The target was an ATP-binding domain-containing protein from Bacillales.

Target sequence: MRYEFEEIKKMIYGFLKSEFHSLGIICKTQVQAREVNQTIKNLSKDVYLLSFDSEEYHEGIIITSTHMAKGLEFDQVIVPFVDEPTYHTELDKSLLYIACTRAMHKFDLLYSGDRTLLLRSE

Starting minibinder: QKHPFILFSFDPETDNVEELFDFFASLFGDKFEELLEENKESLKKSDAKSVMRIFRKAFAKLLA

Folding the sequences together gives this model.
């Protein structure tokens, strides 16, 4: 089990108590998005996986991938799995930028294990 | 030891926009510094919420 899920749960509870209307959990891939959805879908009735099979955008908690999130906006964004195995190429820098800039107000990058080297000055 | 699961966090209620500048500069280096300079006056006038919108537009310019 990835330890960042406990932090995601805390952030979901904060979001639900906030005045925000939309939380985006934006993963690099749809496989990772499905993993997050499986773990947290029972925390709230407003958890929704956005995939190629989805036809509607909903307010609440949207779990998706960067390419599906392109062009969308969220009050708050969480980017999980910001670790070396997931984000390590120059293209991955652009994916992180796209994911973070879906946030209108606040965002958080989460990891467990080996943190990505893309964000270090050294 | 406490193991951080948060690599970076930005909250406009508690954080300075300079932290956000440093974060995006760490991703793109000189390309981002150039965009910061091009948008310098707009960024000086902006609150933290508006800064995210400017950054979104600036990234679109990098792709063009």
């Amino acid at each position: 089990m990835r330890y960042e899920f406990e932090e995601i749960k805390k952030m979901i509870y904060g979001f639900l108590k906030s005045e925000f209307h939309s939380l985006g959990i934006i993963c690099k891939t749809q496989v990772q998005a499905r993993e997050v959805n499986q773990t947290i879908k029972n925390l709230s009735k407003d958890v929704y996986l956005l995939s190629f099979d989805s036809e509607e955008y909903h307010e609440g908690i949207i779990i998706t991938s960067t390419h599906m999130a392109k062009g969308l906006e969220f009050d708050q964004v969480i980017v999980p799995f910001v670790d070396e195995p997931t984000y390590h190429t120059e293209l991955d820098k652009s994916l992180l930028y796209i994911a973070c800039t879906r946030a209108m107000h606040k965002f958080d990058l989460l990891y467990s294990g080996d943190r990505t080297l893309l964000l270090r000055s050294e | 030891q406490k193991h951080p699961f948060i690599l970076f966090s930005f909250d406009p209620e508690t954080d300075n926009v300079e932290e956000l500048f440093d974060f995006f500069a760490s991703l793109f280096g000189d390309k981002f510094e150039e965009l910061l300079e091009e948008n310098k006056e707009s960024l000086k006038k902006s609150d933290a919420k508006s800064v995210m919108r400017i950054f979104r537009k600036a990234f679109a310019k990098l792709l063009a």

Every structure here was computed, and every verdict on binding came from a predicted score for the interface rather than a measurement.

The first design made the substitution F55A in the binder's third helix, where Phe55 had met the target only through a backbone hydrogen bond to Tyr97. It ranked level with the starting design, which remained the parent. Ala55 kept that bond and rested against Tyr97, suggesting that the large ring was dispensable for this contact.

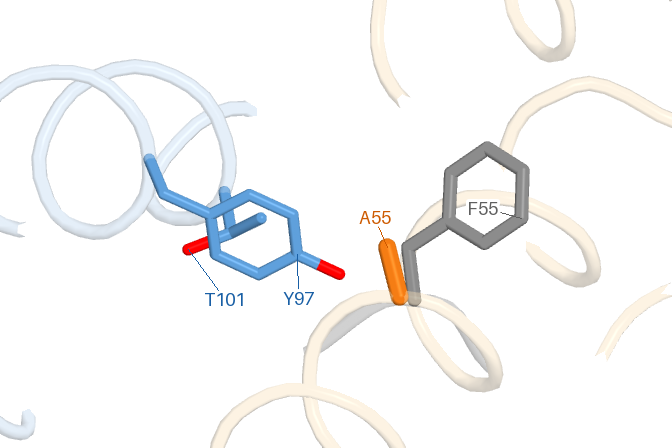
F55A is shown with the target's Tyr97 and Thr101, with the old side chain in gray, the new one in orange and target residues in blue. Dashes in these pictures mark polar contacts in a single prediction; a bond that most other predictions lack is treated as absent in the text.

H3N altered the binder's N-terminal loop, where His3 had no consistent contact with the target. The substitution was expected neither to help nor to hurt, and was not kept. Asn3 formed a hydrogen bond to the target's Glu7, but some contacts along the binder's third helix disappeared, perhaps offsetting it.

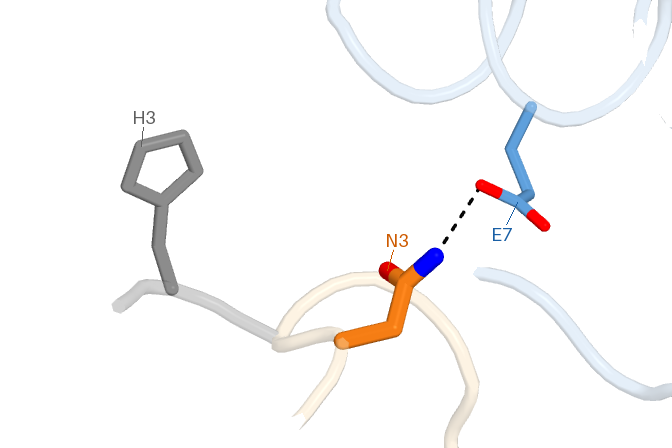
H3N is shown near the target's Glu7, with the old binder laid onto the new pose.

In the same loop, F5N replaced a ring that lay against the target's Tyr3, at a position whose backbone paired with the target's Tyr111. The ranking hardly moved, and the parent stayed. Asn5 preserved both interactions and added a hydrogen bond to the backbone of Tyr111, so a small polar residue apparently served as well as an aromatic one.

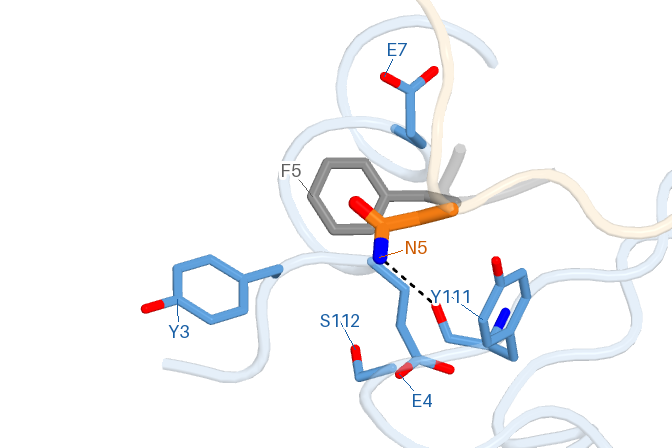
F5N is shown among the target's Tyr3, Glu4, Glu7, Tyr111 and Ser112.

The next design combined F8W, F23G and F28Q. In the binder's strand, Phe8 had touched the target's Phe107 and Leu109. In its first helix, Phe23 had contacted the target's Cys100, Phe107, Leu109 and Leu119, and Phe28 its Lys93 and Tyr97. This design ranked far lower and was dropped. No reliable binding arrangement was predicted, so new contacts could not be read. Removing two rings and enlarging another plausibly disrupted the hydrophobic face or the fold, though no substitution could be singled out.

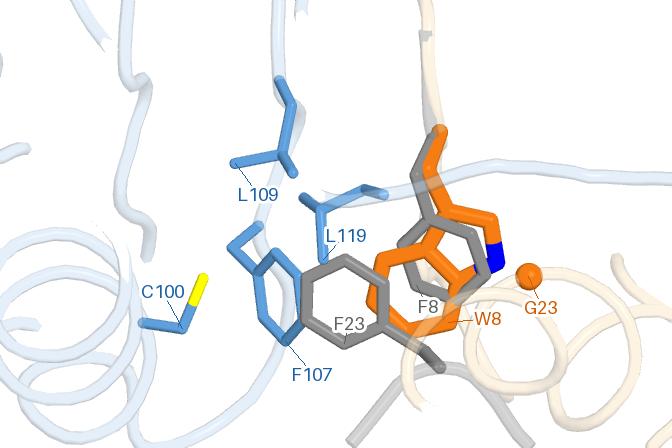
F8W and F23G are shown with the target's Cys100, Phe107, Leu109 and Leu119.

F5I, L27Y and L63I came together. Phe5 had lain beside the target's Tyr3, Leu27 in the first helix had touched its Leu119 and made a backbone hydrogen bond to its Lys93, and Leu63, near the binder's C-terminus, had no regular partner. By the score the design was equivalent to the parent, which was retained. Ile5 kept the backbone pairing with the target's Tyr111, Tyr27 hydrogen-bonded to its Ser94, and Ile63 reached its Ile98. Meanwhile the binder's Phe28 and Phe55 lost touch with the target's Tyr97, so contacts may simply have been traded.

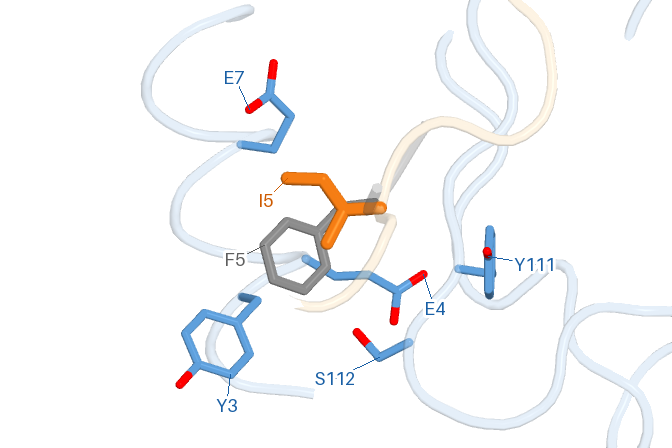
F5I is shown with the target's Tyr3, Glu4, Glu7, Tyr111 and Ser112.

Another design carried L7A, F59E and L63F. The strand residue Leu7 had contacted the target's Val82, Leu109, Tyr111, Arg115 and Leu119. In the third helix, Phe59 had leaned on the target's Tyr97, while Leu63 had been unengaged. The design ranked higher and became the parent. Ala7 gave up Val82 and Leu119 but kept its backbone pairing with Leu109 and gained a backbone hydrogen bond to Arg115. Glu59 formed a salt bridge with the target's Arg102, and Phe63 covered its Ser94, Tyr97 and Ile98. Complementary charge and new aromatic packing were both plausible contributors, but their shares could not be separated.

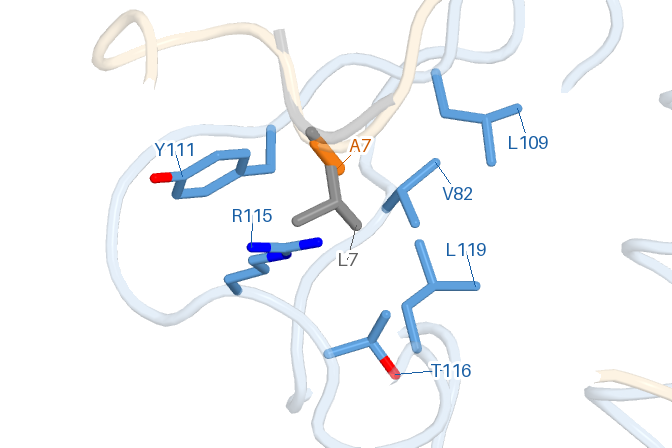
L7A is shown with the target's Val82, Leu109, Tyr111, Arg115, Thr116 and Leu119.

F24G, F28Q and F32R replaced phenylalanines in the binder's first and second helices. All had touched the target's Tyr97, with Phe24 also reaching its Cys100, Thr101 and Phe107, and Phe28 its Lys93 and Ser94. The result was inferior by the score and was set aside. Gln28 hydrogen-bonded to Tyr97, but Gly24 and Arg32 made no lasting contact. That bond probably could not repay the lost aromatic surface, and glycine may also have loosened the helix.

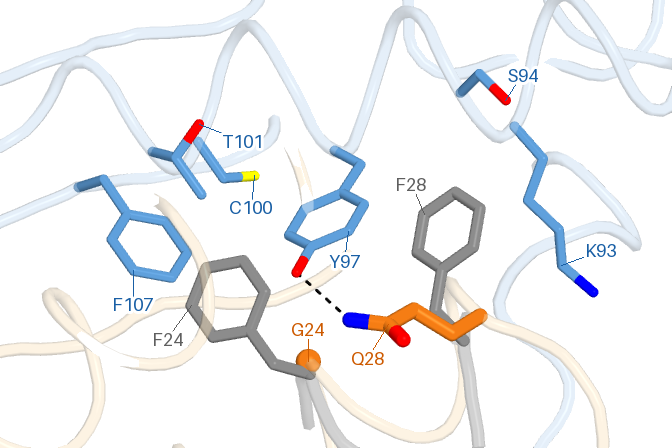
F28Q and F24G are shown with the target's Lys93, Ser94, Tyr97, Cys100, Thr101 and Phe107.

K2N, F5N and S26I followed. The binder's Lys2 had sat near the target's similarly charged Arg115, Phe5 had adjoined its Tyr3 and Tyr111, and Ser26 in the first helix had no steady partner. Together these substitutions were expected to help, and all were carried forward. Asn2 made no persistent contact, Asn5 again bonded to the backbone of Tyr111, and Ile26 settled against the target's Leu119. Because F5N alone had been neutral in an earlier parent, relief of repulsion or the added hydrophobic contact seemed the likelier cause, though neither was isolated.

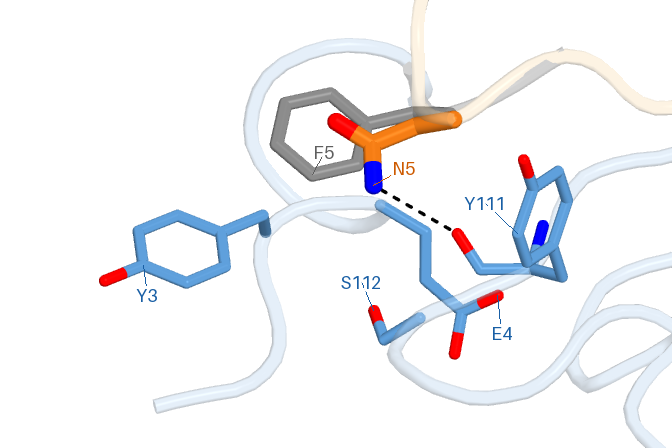
F5N is shown beside the target's Tyr3, Glu4, Tyr111 and Ser112.

The following design introduced F23Y, L27H and L62Q. Phe23 had occupied the patch formed by the target's Cys100, Phe107, Leu109 and Leu119. Leu27 had touched the target's Leu96, Tyr97 and Leu119, and Leu62 in the third helix its Ser94 and Tyr97. The design ranked lower, leaving the parent in place. Tyr23 and Gln62 lost consistent contact, while His27 lay against the target's Leu119 and Arg120 and made a backbone hydrogen bond to its Lys93. Each substitution added polarity, which probably suited these largely nonpolar surfaces poorly.

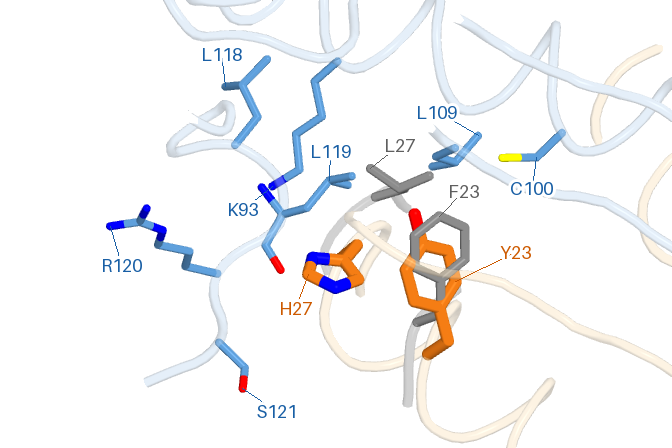
L27H and F23Y are shown with the target's Lys93, Cys100, Leu109, Leu118, Leu119, Arg120 and Ser121.

E59R reversed the charge of a binder residue that had touched the target's Tyr97 and formed a salt bridge with its Arg102. This substitution was expected to hurt and was not adopted. Arg59 found a salt bridge with the target's Glu73 and hydrogen bonds to its Thr101, but it also put positive charge beside Arg102, which the binder's Arg56 ceased to touch. Repulsion in place of attraction likely outweighed the new bonds.

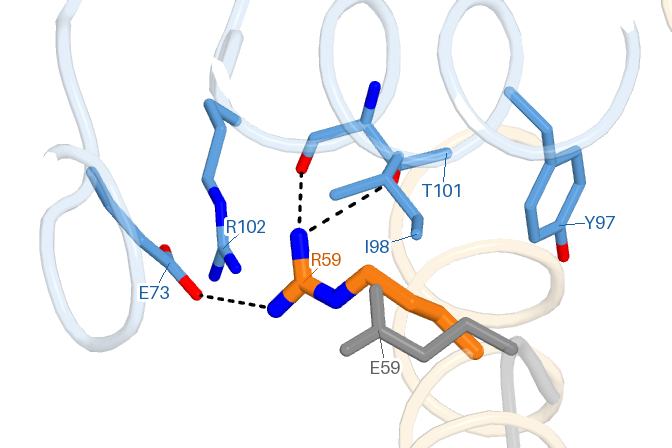
E59R is shown with the target's Glu73, Tyr97, Ile98, Thr101 and Arg102.

F10T, D11E and F63H were then combined. The strand residue Phe10 had met the target's Phe107 through both backbone and ring, Asp11 in the following loop had lain against its Lys106 in a salt bridge, and Phe63 had covered its Ser94 and Ile98. By the score this design was far inferior, and it was discarded. Yet Thr10 still paired with and touched Phe107, Glu11 kept the salt bridge, and His63 contacted the target's Tyr97 and Ile98. Reduced hydrophobic burial may have mattered, but the contacts did not explain so large a fall.

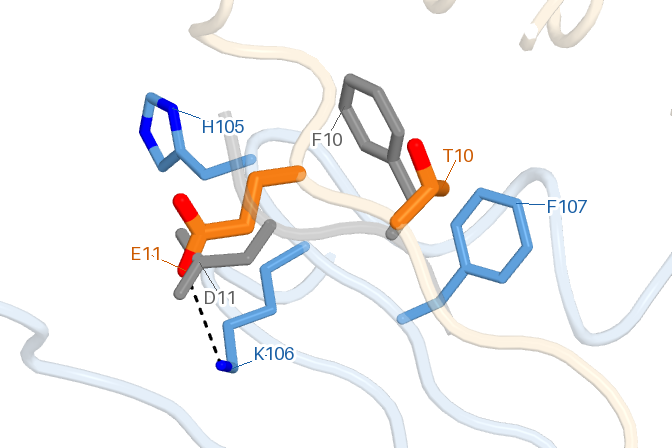
F10T and D11E are shown with the target's His105, Lys106 and Phe107.

L20A shortened a side chain in the binder's first helix that had rested on the target's Phe107. It ranked lower than the parent and was not kept. Ala20 no longer held that contact, suggesting that the leucine's reach helped bury Phe107, although it may also have supported the binder's own core.

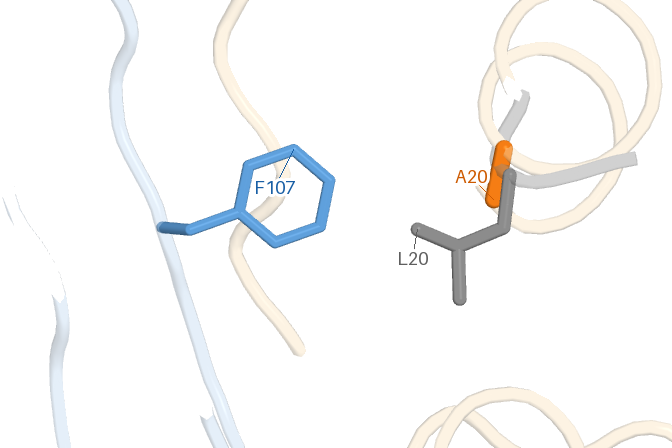
L20A is shown with the target's Phe107.

K49A trimmed a lysine in the binder's third helix that had lain against the target's His105. The design proved superior by the score and became the new parent. Ala49 only grazed the target's Met104 and His105, and no new contact explained the gain. Possibly the flexible, charged lysine had cost more to confine there than its contact returned.

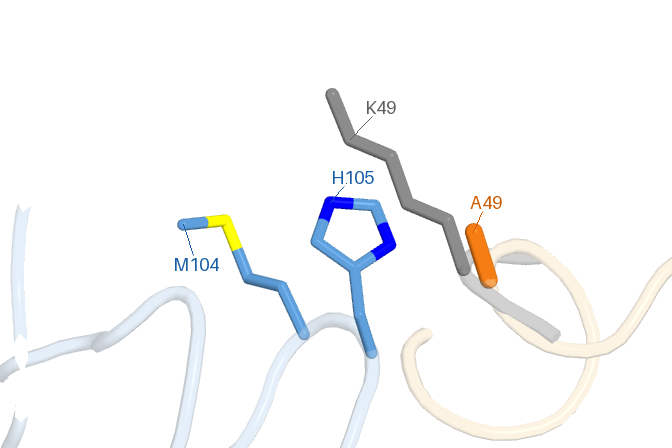
K49A is shown with the target's Met104 and His105.

N5H, I6L and P12S altered the loops flanking the binder's strand. Asn5 had touched the target's Tyr3 and bonded to the backbone of its Tyr111, Ile6 had contacted its Glu7 and Leu110, and Pro12 its His105 and Lys106. The combination was expected to hurt, so the parent stood. His5 lost the extra bond to Tyr111, Leu6 kept only Leu110, and Ser12 gained hydrogen bonds to His105 but left Lys106. Poorer fit or the loss of proline's rigidity could have been responsible.

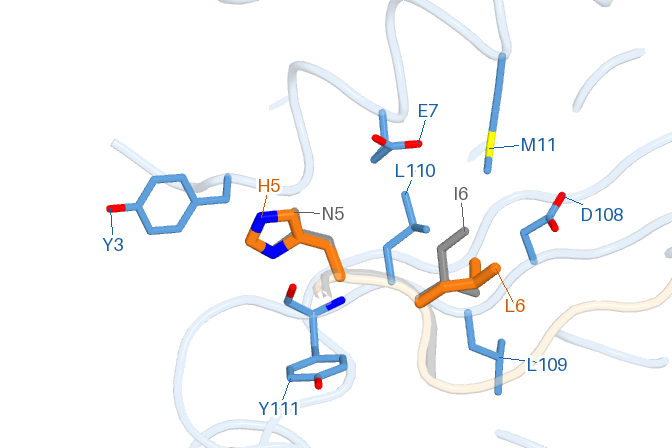
N5H and I6L are shown with the target's Tyr3, Glu7, Met11, Asp108, Leu109, Leu110 and Tyr111.

I6D replaced the binder's isoleucine that had lain against the target's Glu7 and Leu110. It ranked far lower and was rejected. Asp6 merely brushed the target's Leu109, Leu110 and Tyr111, and the binder's Asn5 lost contact with the target's Tyr3. A carboxylate was probably ill suited to a spot between a leucine and another acid.

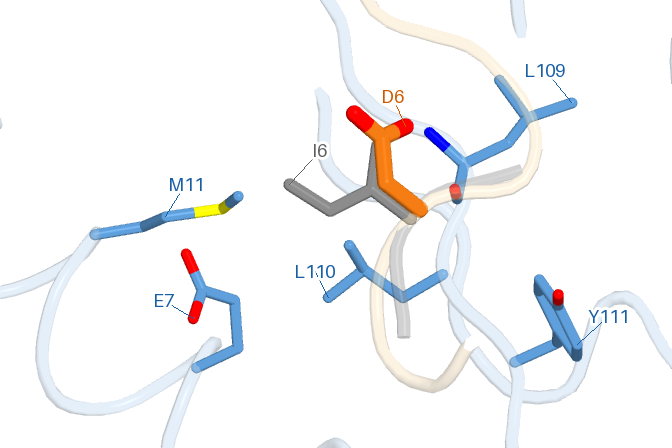
I6D is shown with the target's Glu7, Met11, Leu109, Leu110 and Tyr111.

N5S, F23Y and F55Y each introduced a hydroxyl. Asn5 had engaged the target's Tyr3 and Tyr111, Phe23 its hydrophobic patch around Phe107 and Leu109, and Phe55, through the backbone, its Tyr97. The design was far inferior by the score and was not carried forward. Ser5 lost the extra bond to Tyr111, while both tyrosines kept their predecessors' contacts. The binder's Phe24, however, lost the target's Cys100 and Phe107, and Leu27 lost its Tyr97. A hydroxyl at position 23 may have disturbed nearby packing, consistent with the earlier design containing F23Y, but it was never tested alone.

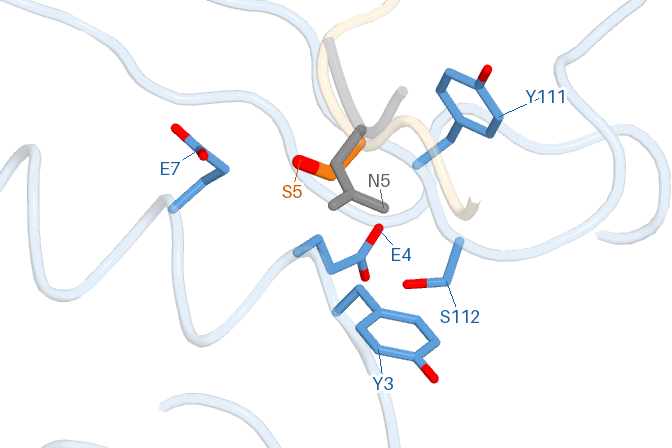
N5S is shown with the target's Tyr3, Glu4, Glu7, Tyr111 and Ser112.

The best design overall carried K2N, F5N, L7A, S26I, K49A, F59E and L63F. It ranked far higher than the starting design, and its interface was predicted with confidence.

Final sequence: QNHPNIAFSFDPETDNVEELFDFFAILFGDKFEELLEENKESLKKSDAASVMRIFRKAEAKLFA

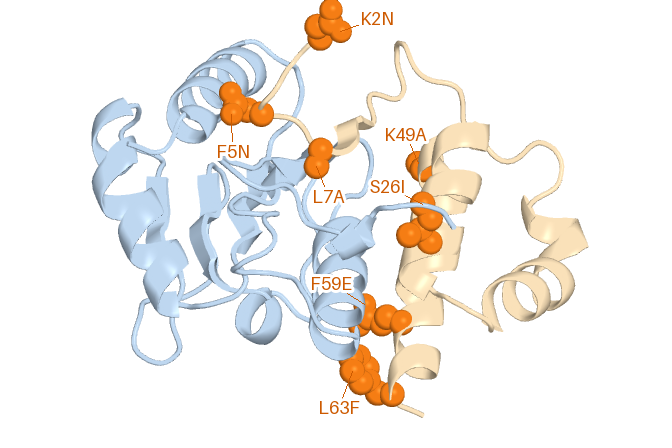
The final complex is shown with the target in pale blue, the binder in pale orange and the side chains that differ from the start as orange spheres.

The predictions favored a binder that paired its backbone with the target's Phe107, Leu109 and Tyr111 and covered the adjoining hydrophobic surface. Single substitutions gave the clearest evidence, supporting a nonpolar side chain such as isoleucine at binder position 6, the reach of leucine at 20, alanine over lysine at 49, and glutamate over arginine at 59, facing the target's Arg102. The binder's Asp11 and Arg56 supplied further salt bridges, to the target's Lys106 and Glu73.

Grouped substitutions suggested, less firmly, keeping phenylalanine at binder positions 8, 10, 23 and 24 around the target's Phe107, aliphatic residues at 26 and 27 against its Leu119, and hydrophobic residues at 28, 62 and 63 along the helix bearing its Tyr97. Position 5 accepted varied side chains, and alanine was tolerated at 7 and 55. The predictions disfavored an acid at 6, positive charge at 59, and combinations that shrank the aromatic face or made it more polar, even when they brought new hydrogen bonds.